# Mutating a nanobody against a DUF2147 domain-containing protein

The target was a DUF2147 domain-containing protein from Alphaproteobacteria.

Target sequence: MLTMLFAMAAAAQSADSVVGTWHSPVKNGIIDIQKCGSSLCGTLQSGDDIKANPAAKDVNNKDEAQRGRQLKGIQMLSGFSWDGSAWSGGKVYNPSDGGTYSGKITPVDANSLKLRGCIIWPACKTDTWTRVR

Starting nanobody, numbered sequentially rather than by an antibody scheme: EVQLVESGGGLVQPGGSLRLSCAASGFTFSSNNIIGWVRRAPGKGEELVARIYLATGITYYADSVKGRFTISADISKNTAYLQMNSLRVEDTAVYYCARHKVDLERFSSSVIWGQGTLVTVSS

Folding the sequences together gives this model.
């Protein structure tokens, strides 16, 4: 008897499956992803620093004029383009050091995505983000 | 106090060679470091010339210097080098060393810059 575990190919996730609210392992960030034009916009909604101080400011921003803005609601993701399998060519802002890094977002399934970011090529890391809602 | 000190610049004729050094003081190079050379020439902005990631040995070179320049590091001597061969007039610039300390777990970095060393290529 042939044991047929058809691996149901997880349906290739659409470009839009990354829309939603996601948990990042970096400081337990909660990021809201929406489409903005042909790109993605991601805003920081919560995380360790915001839970400790909801009025926390973006004090490490390299642009002094922006240091007074609250961390909650800042744009962290921008500039992505869909290449047929992933959102590539994007930027990821990290308020912990004020740095902006390259990013690639790959949908995995309905409840997970991978964020690949490079600090300075070739020093790169891939994190798995999990859907909150 | 932490600093990077470049040396080895000077006046050289076209076709000549120079070896730049970048010595760390107040800290040590380690595997999570990326060492880079950036140059600033008259009439041009900053140009990334070469980079080495110490954890892997992977290098980058600008197209303008490929085949002529070699970046290296000797962690035991706490020094990075830029070997510059077949020098041209357009290589005339102030050359700056930079060390990036990368933290992949926190997805962050910091940088230390040297003060620069002048390289003049002229007949």
């Amino acid at each position: 008897m042939l044991t047929m575990l058809f691996a149901m190919a997880a349906a290739a996730q659409s470009a839009d499956s990354v829309v939603g609210t996601w948990h990042s392992p970096v400081k337990n960030g909660i990021i809201d992803i929406q489409k903005c034009g042909s790109s993605l916009c991601g805003t920081l909604q919560s995380g360790d620093d915001i839970k400790a101080n909801p009025a926390a400011k973006d004090v490490n921003n390299k642009d002094e004029a922006q240091r007074g803005r609250q961390l909650k609601g800042i744009q962290m993701l921008s500039g992505f383009s869909w290449d047929g399998s992933a959102w590539s060519g994007g930027k990821v802002y990290n308020p912990s050091d004020g740095g902006t890094y390259s990013g690639k977002i790959t949908p995995v399934d309905a409840n997970s995505l991978k964020l690949r970011g490079c600090i300075i090529w070739p020093a790169c890391k891939t994190d798995t983000w999990t859907r909150v809602r | 106090e932490v600093q990077l000190v470049e040396s080895g610049g000077g006046l050289v004729q076209p076709g000549g060679s120079l070896r730049l050094s970048c010595a760390a003081s107040g800290f040590t190079f380690s595997s999570n470091n990326i060492i880079g050379w950036v140059r600033r020439a008259p009439g041009k902005g900053e140009e990334l010339v070469a980079r080495i990631y110490l954890a892997t040995g992977i290098t980058y070179y600008a197209d303008s210097v490929k085949g002529r320049f070699t970046i290296s590091a000797d962690i035991s001597k706490n020094t990075a080098y830029l070997q510059m061969n077949s020098l041209r007039v357009e290589d005339t610039a102030v050359y700056y060393c930079a060390r990036h300390k990368v933290d992949l777990e926190r997805f962050s970095s910091s940088v230390i810059w040297g003060q620069g060393t002048l390289v003049t290529v002229s007949s």

All structures and binding effects described here were computed, and none was measured in an experiment.

## Trial 1: R51Y/V102Y

R51Y/V102Y was strongly disfavored by the calculation relative to the starting design, which served as the reference. Binder R51 in CDR2 had rested against target I120, and binder V102 in CDR3 against target I119 and A123. The variant could not be placed reliably on the target. A tyrosine ring may have been too bulky for the valine's space, but the two mutations were not separated here.

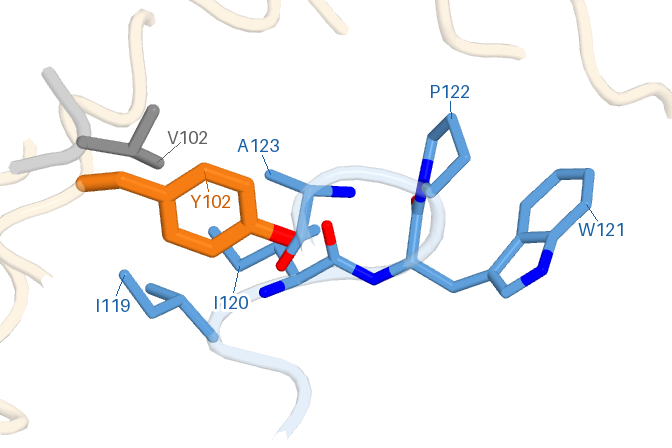
V102Y overlaid on the reference pose near target I119, I120 and A123, with the old side chain gray, the new one orange and target residues blue. Dashes in these pictures mark polar contacts in a single prediction; the text goes by what most predictions agree on, which may be fewer bonds.

## Trial 2: H100D/K101H

H100D/K101H gave a predicted loss. Of these two CDR3 residues, H100 had lain against target I120, while K101 had no consistent partner. The new binding geometry was uncertain. Aspartate plausibly made a poor neighbor for isoleucine, since its charge is costly to remove from water, although K101H may also have contributed.

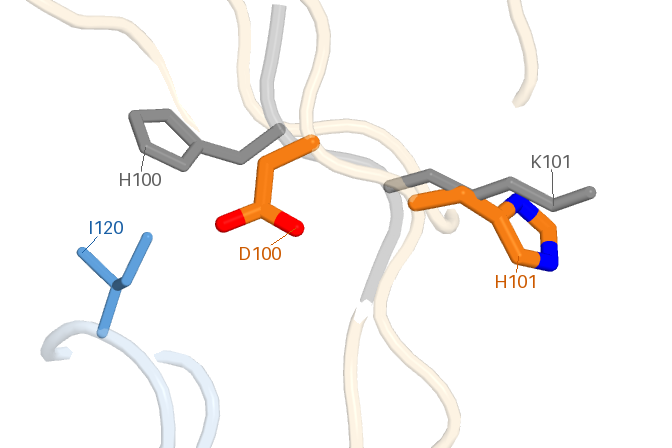
H100D/K101H beside target I120.

## Trial 3: H100R

With H100R alone, computed binding went down sharply. The compact histidine ring beside target I120 became a long, positively charged side chain, and no dependable complex emerged. Arginine apparently did not suit this CDR3 as it then stood, though there were no trustworthy new contacts to show why.

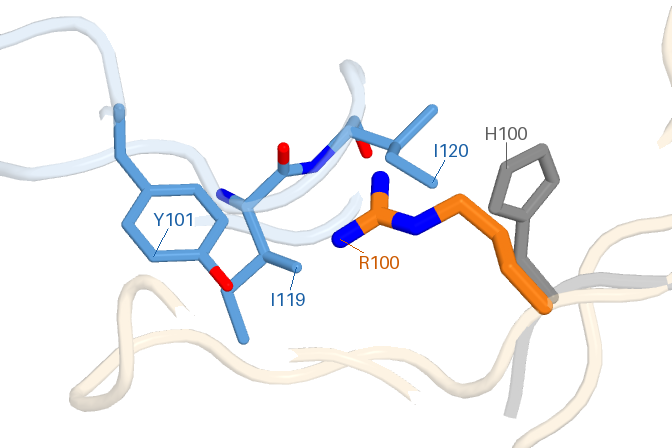
H100R overlaid on the reference pose, with target Y101, I119 and I120.

## Trial 4: I58W/D103F

I58W/D103F was computed to be highly unfavorable. Binder I58 in CDR2 had fitted against the target loop residues W121 and P122, whereas binder D103 in CDR3 only grazed target I119. Two added aromatic side chains offered more nonpolar surface, yet left the nanobody's position unresolved. Either crowding at the target loop or a change in CDR3 shape could have been responsible.

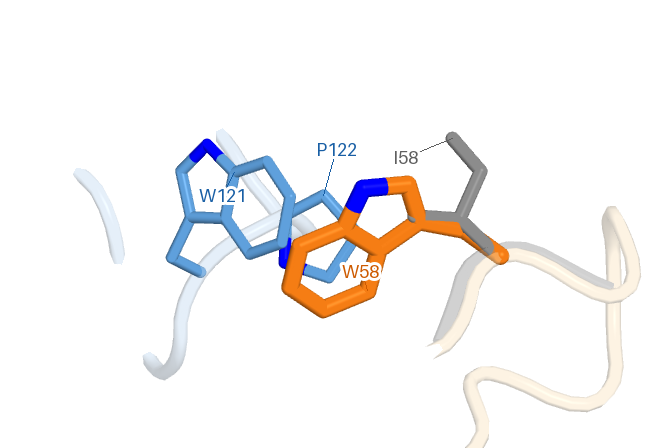
I58W overlaid on the reference pose, with target W121 and P122.

## Trial 5: E105D/F107L

A large predicted loss followed E105D/F107L. In CDR3, F107 had nestled among target strand residues Y101, G117, C118 and I119, with its backbone hydrogen-bonded to target N94. Binder E105 had only brushed target K125. The variant had no well-defined binding mode. Removing such a well-surrounded ring was a likely cost, but shortening the acidic side chain could also have mattered.

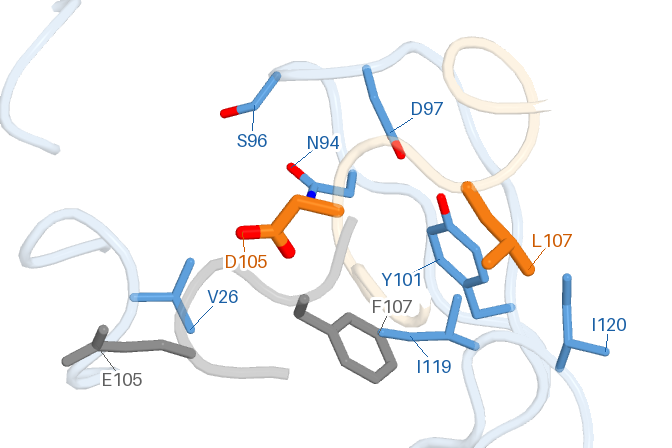
E105D/F107L overlaid on the reference pose near target N94, D97, Y101 and I119.

## Trial 6: E105W

The calculation disfavored E105W. A flexible, negatively charged CDR3 side chain near target K125 became a large neutral one, and the resulting complex was too uncertain to interpret. The glutamate's marginal contact did little to explain the loss, although opposite charges can attract without touching closely.

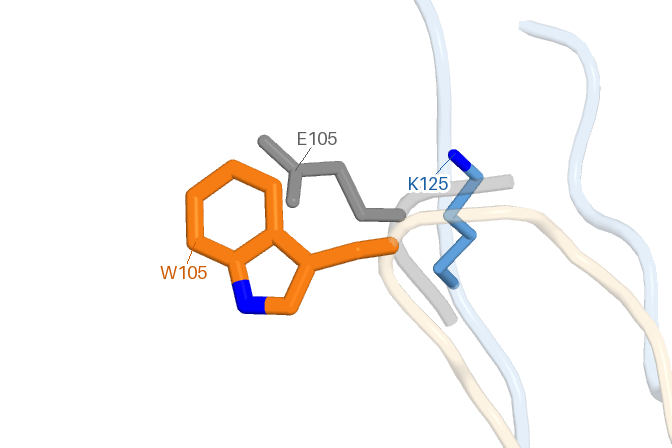
E105W beside target K125.

## Trial 7: F107L

F107L by itself lowered computed binding. Leucine kept the position hydrophobic, but the nanobody no longer settled into a clear placement. The broad, flat phenylalanine ring probably covered target Y101 and G117 to I119 better than a smaller, branched side chain could. The loss was milder than with E105D/F107L, suggesting that E105D had added a cost of its own.

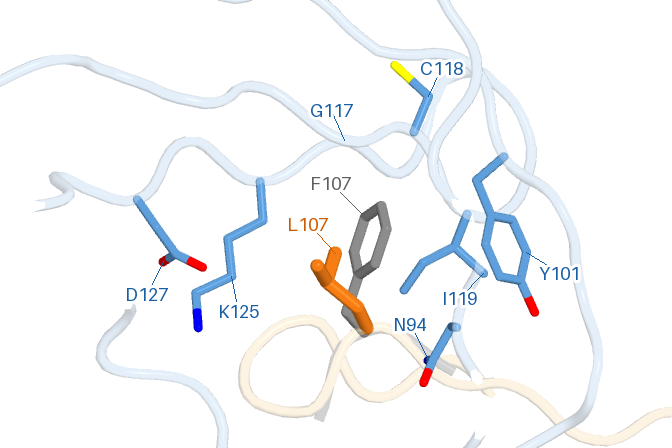
F107L among target N94, Y101, G117, C118 and I119.

## Trial 8: S108L

S108L was strongly disfavored by the calculation. Binder S108 in CDR3 had sat against D97 in a target loop, and no reliable arrangement was found after the mutation. Serine is small and polar, a comfortable neighbor for a carboxylate. Leucine may have crowded the aspartate or screened it from water without offering a hydrogen bond in return.

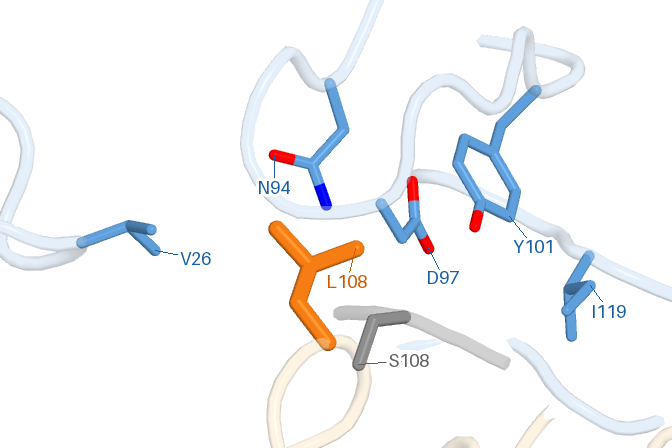
S108L near target N94, D97 and Y101.

## Trial 9: V102I/R106Q

V102I/R106Q produced a large predicted gain, and the variant became the reference. Both CDR3 positions kept their partners: I102 lay against target I119 and A123, and Q106 retained the backbone hydrogen bond to target N94. Nearby, binder F107 gained contact with target V92, while binder L104 lost contact with target I119.

These shifts suggested a small reseating of the loop. Isoleucine's extra carbon may have filled the nonpolar site better, and glutamine removed a positive charge that the backbone bond did not require. Neither mutation was made alone, so the credit belonged to the pair.

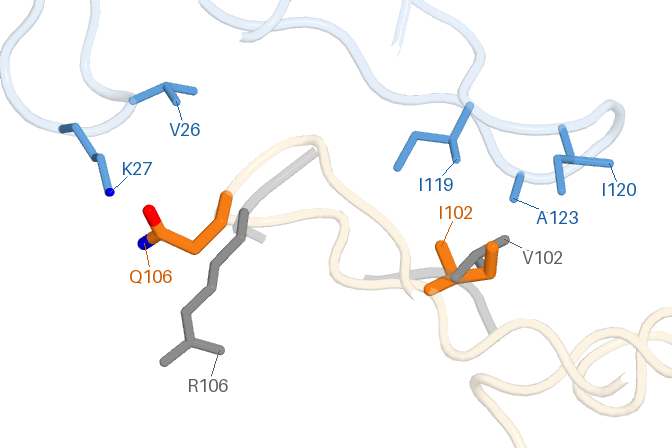
V102I/R106Q with target V26, K27, I119, I120 and A123.

## Trial 10: H100R/V111I

H100R/V111I was favored by the calculation, and both CDR3 mutations were carried into the reference. Where H100 had pressed against target I120, R100 only skimmed I119 and I120. Binder position 111 had no persistent target contact before or after. Elsewhere, binder R51 gained a hydrogen bond to the backbone of target W121, and binder I34 in CDR1 lost contact with target I120.

H100R alone had caused a large predicted loss in trial 3, so its context evidently mattered. V111I, the earlier V102I/R106Q, or both may have helped the loop accommodate arginine. Whether arginine itself helped remained unknown.

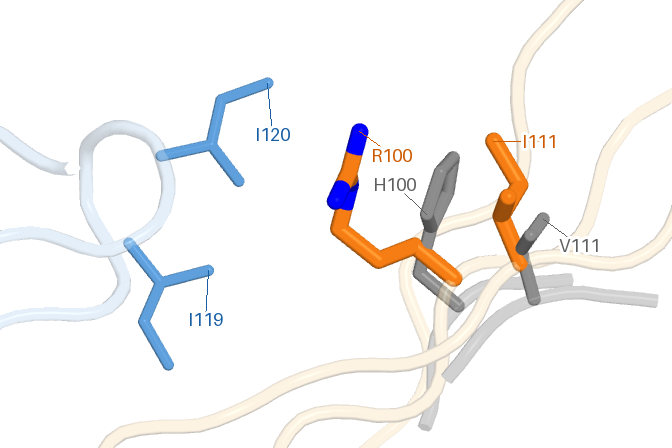
H100R/V111I with target I119 and I120.

## Trial 11: Q106M

Computed binding fell steeply with Q106M. Binder Q106 had reached target N94 through a backbone hydrogen bond, which methionine could in principle also make, yet the variant lacked a credible bound structure. The contacts did not explain this. One possibility was that a polar side chain helped maintain the shape of this stretch of CDR3.

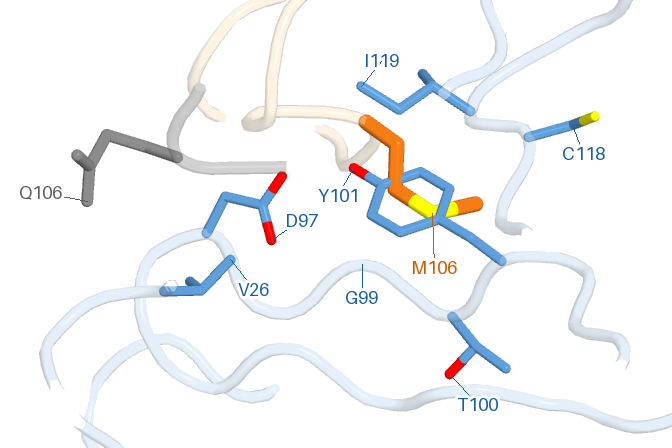
Q106M overlaid on the reference pose near target V26, D97, Y101 and I119.

## Trial 12: F107N

F107N was computed to be very unfavorable. In the reference, binder F107 touched target V92, Y101, G117, C118, I119 and K125, and kept its backbone bond to N94. With small, polar asparagine, the interface could not be modeled with confidence. Together with F107L, this suggested that the site needed a large aromatic surface.

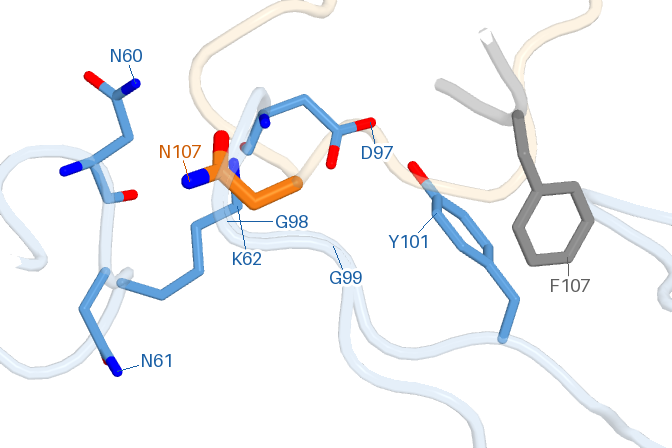
F107N overlaid on the reference pose, with target N60, N61, K62, D97 and Y101.

## Trial 13: E105K

E105K brought a large predicted loss. Binder E105 by now formed a backbone hydrogen bond to target K125, and reversing its charge left the binding mode in doubt. Repulsion between the lysines was plausible. Tryptophan had also been disfavored here, as had aspartate alongside F107L, so glutamate's charge and length may both have counted.

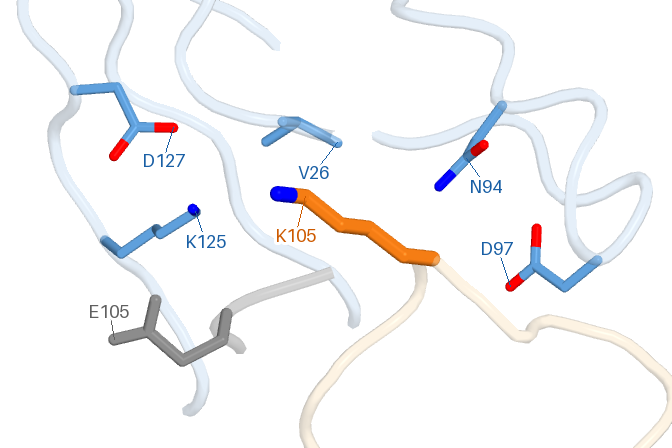
E105K overlaid on the reference pose near target N94, K125 and D127.

## Trial 14: I102L/S109L

The calculation heavily disfavored I102L/S109L. Binder I102 had contacted target I119 and A123, while S109, also in CDR3, hydrogen-bonded to target Y101 and, through its backbone, to target D97. The variant yielded no dependable contacts. Leucine moved the branch point at position 102 and replaced a small hydroxyl-bearing side chain at 109, and either change could have disturbed the fit.

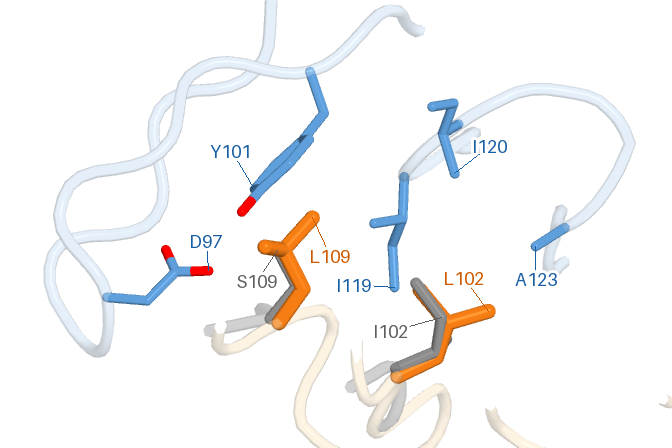
I102L/S109L with target D97, Y101, I119, I120 and A123.

## Trial 15: I58V/I102V

I58V/I102V left computed binding essentially unchanged, and the reference kept both isoleucines. Although each side chain lost a carbon, binder V58 still met target W121 and P122, and binder V102 still met target I119 and A123. Valine shares isoleucine's branching next to the backbone, which probably preserved the fit. The result hinted that R106Q had mattered more than V102I in trial 9, without isolating it.

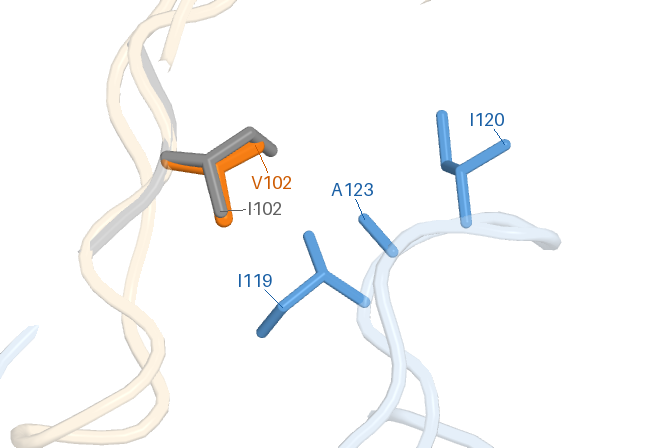
I102V beside target I119, I120 and A123.

## Trial 16: R51Y

With R51Y, computed binding went up, and the mutation joined the reference. In CDR2, Y51 preserved arginine's contact with target I120 and its hydrogen bond to the backbone of target W121, and added packing against W121. Tyrosine probably suited the site by combining a ring for the nonpolar side chains with a hydroxyl for the backbone. This made V102Y the likelier cause of the loss in trial 1, although the surrounding sequence had since changed.

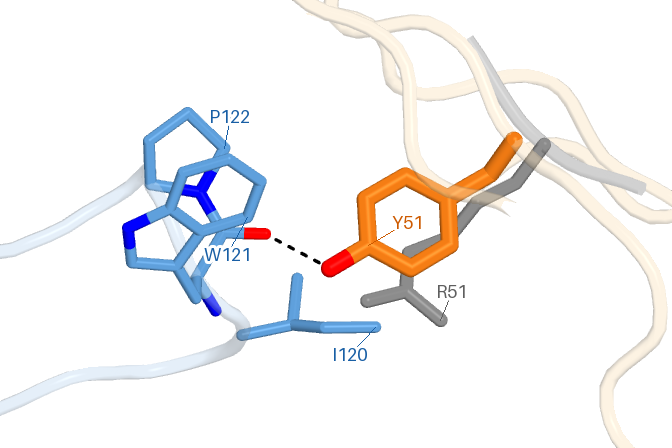
R51Y beside target I120, W121 and P122.

## Trial 17: Y51I/D103G

Y51I/D103G was computed to be strongly unfavorable, so the reference stood. Binder Y51 had supplied both packing and a hydrogen bond around target I120 and W121, while binder D103 made only glancing contact with target I119. No convincing placement remained. Isoleucine lacked the ring and hydroxyl, and glycine may have made CDR3 too flexible, but their effects could not be separated.

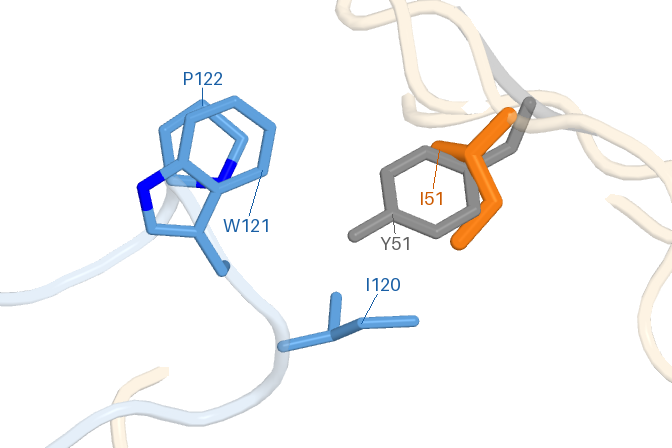
Y51I overlaid on the reference pose, with target I120, W121 and P122.

## The final design: R51Y/H100R/V102I/R106Q/V111I

The best design combined the mutations from trials 9, 10 and 16. It showed a large predicted gain over the starting nanobody and a confidently modeled interface.

Final sequence: EVQLVESGGGLVQPGGSLRLSCAASGFTFSSNNIIGWVRRAPGKGEELVAYIYLATGITYYADSVKGRFTISADISKNTAYLQMNSLRVEDTAVYYCARRKIDLEQFSSSIIWGQGTLVTVSS

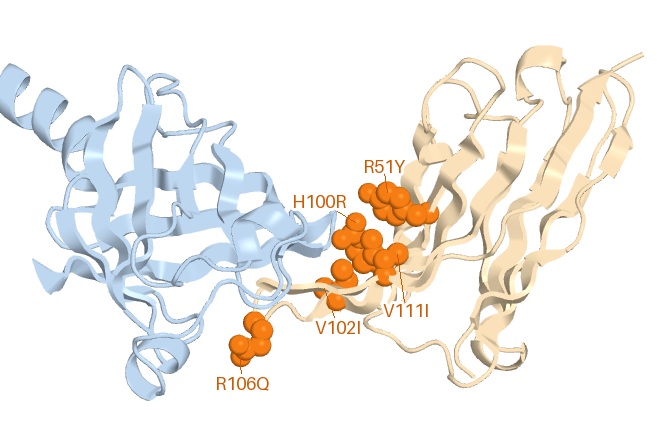
The whole final complex, with the target pale blue, the binder pale orange and the side chains that differ from the start as orange spheres.

## What the predictions favored for this target

The modeled interface rested on CDR2 and CDR3 covering the target's largely nonpolar stretch from G117 to C124. In CDR2, the predictions favored tyrosine at 51, where it could both pack and hydrogen-bond. Binder Y53, which was never varied, covered target P122 and A123. Compact isoleucine or valine suited binder positions 58 and 102. Binder 107 had the broadest contacts, extending to target V92 and Y101, and phenylalanine was preferred there over leucine or asparagine.

Around that ring, CDR3 attached through its backbone: binder L104 and E105 to target K125, binder Q106 and F107 to target N94, and binder S109 to target D97 and Y101. Side chains still mattered along this stretch, and the favored design held glutamate at 105, glutamine at 106 and small, polar serines at 108 and 109. Binder R100 was favored only together with V111I, after V102I/R106Q.

The predictions argued against shrinking binder F107, reversing the charge at 105, or placing hydrophobic residues at 105, 106 or 108. Large aromatics at 58 or 102, leucine at 102 or 109, isoleucine at 51, aspartate at 100 and replacements of D103 also looked risky, though that evidence came only from paired mutations.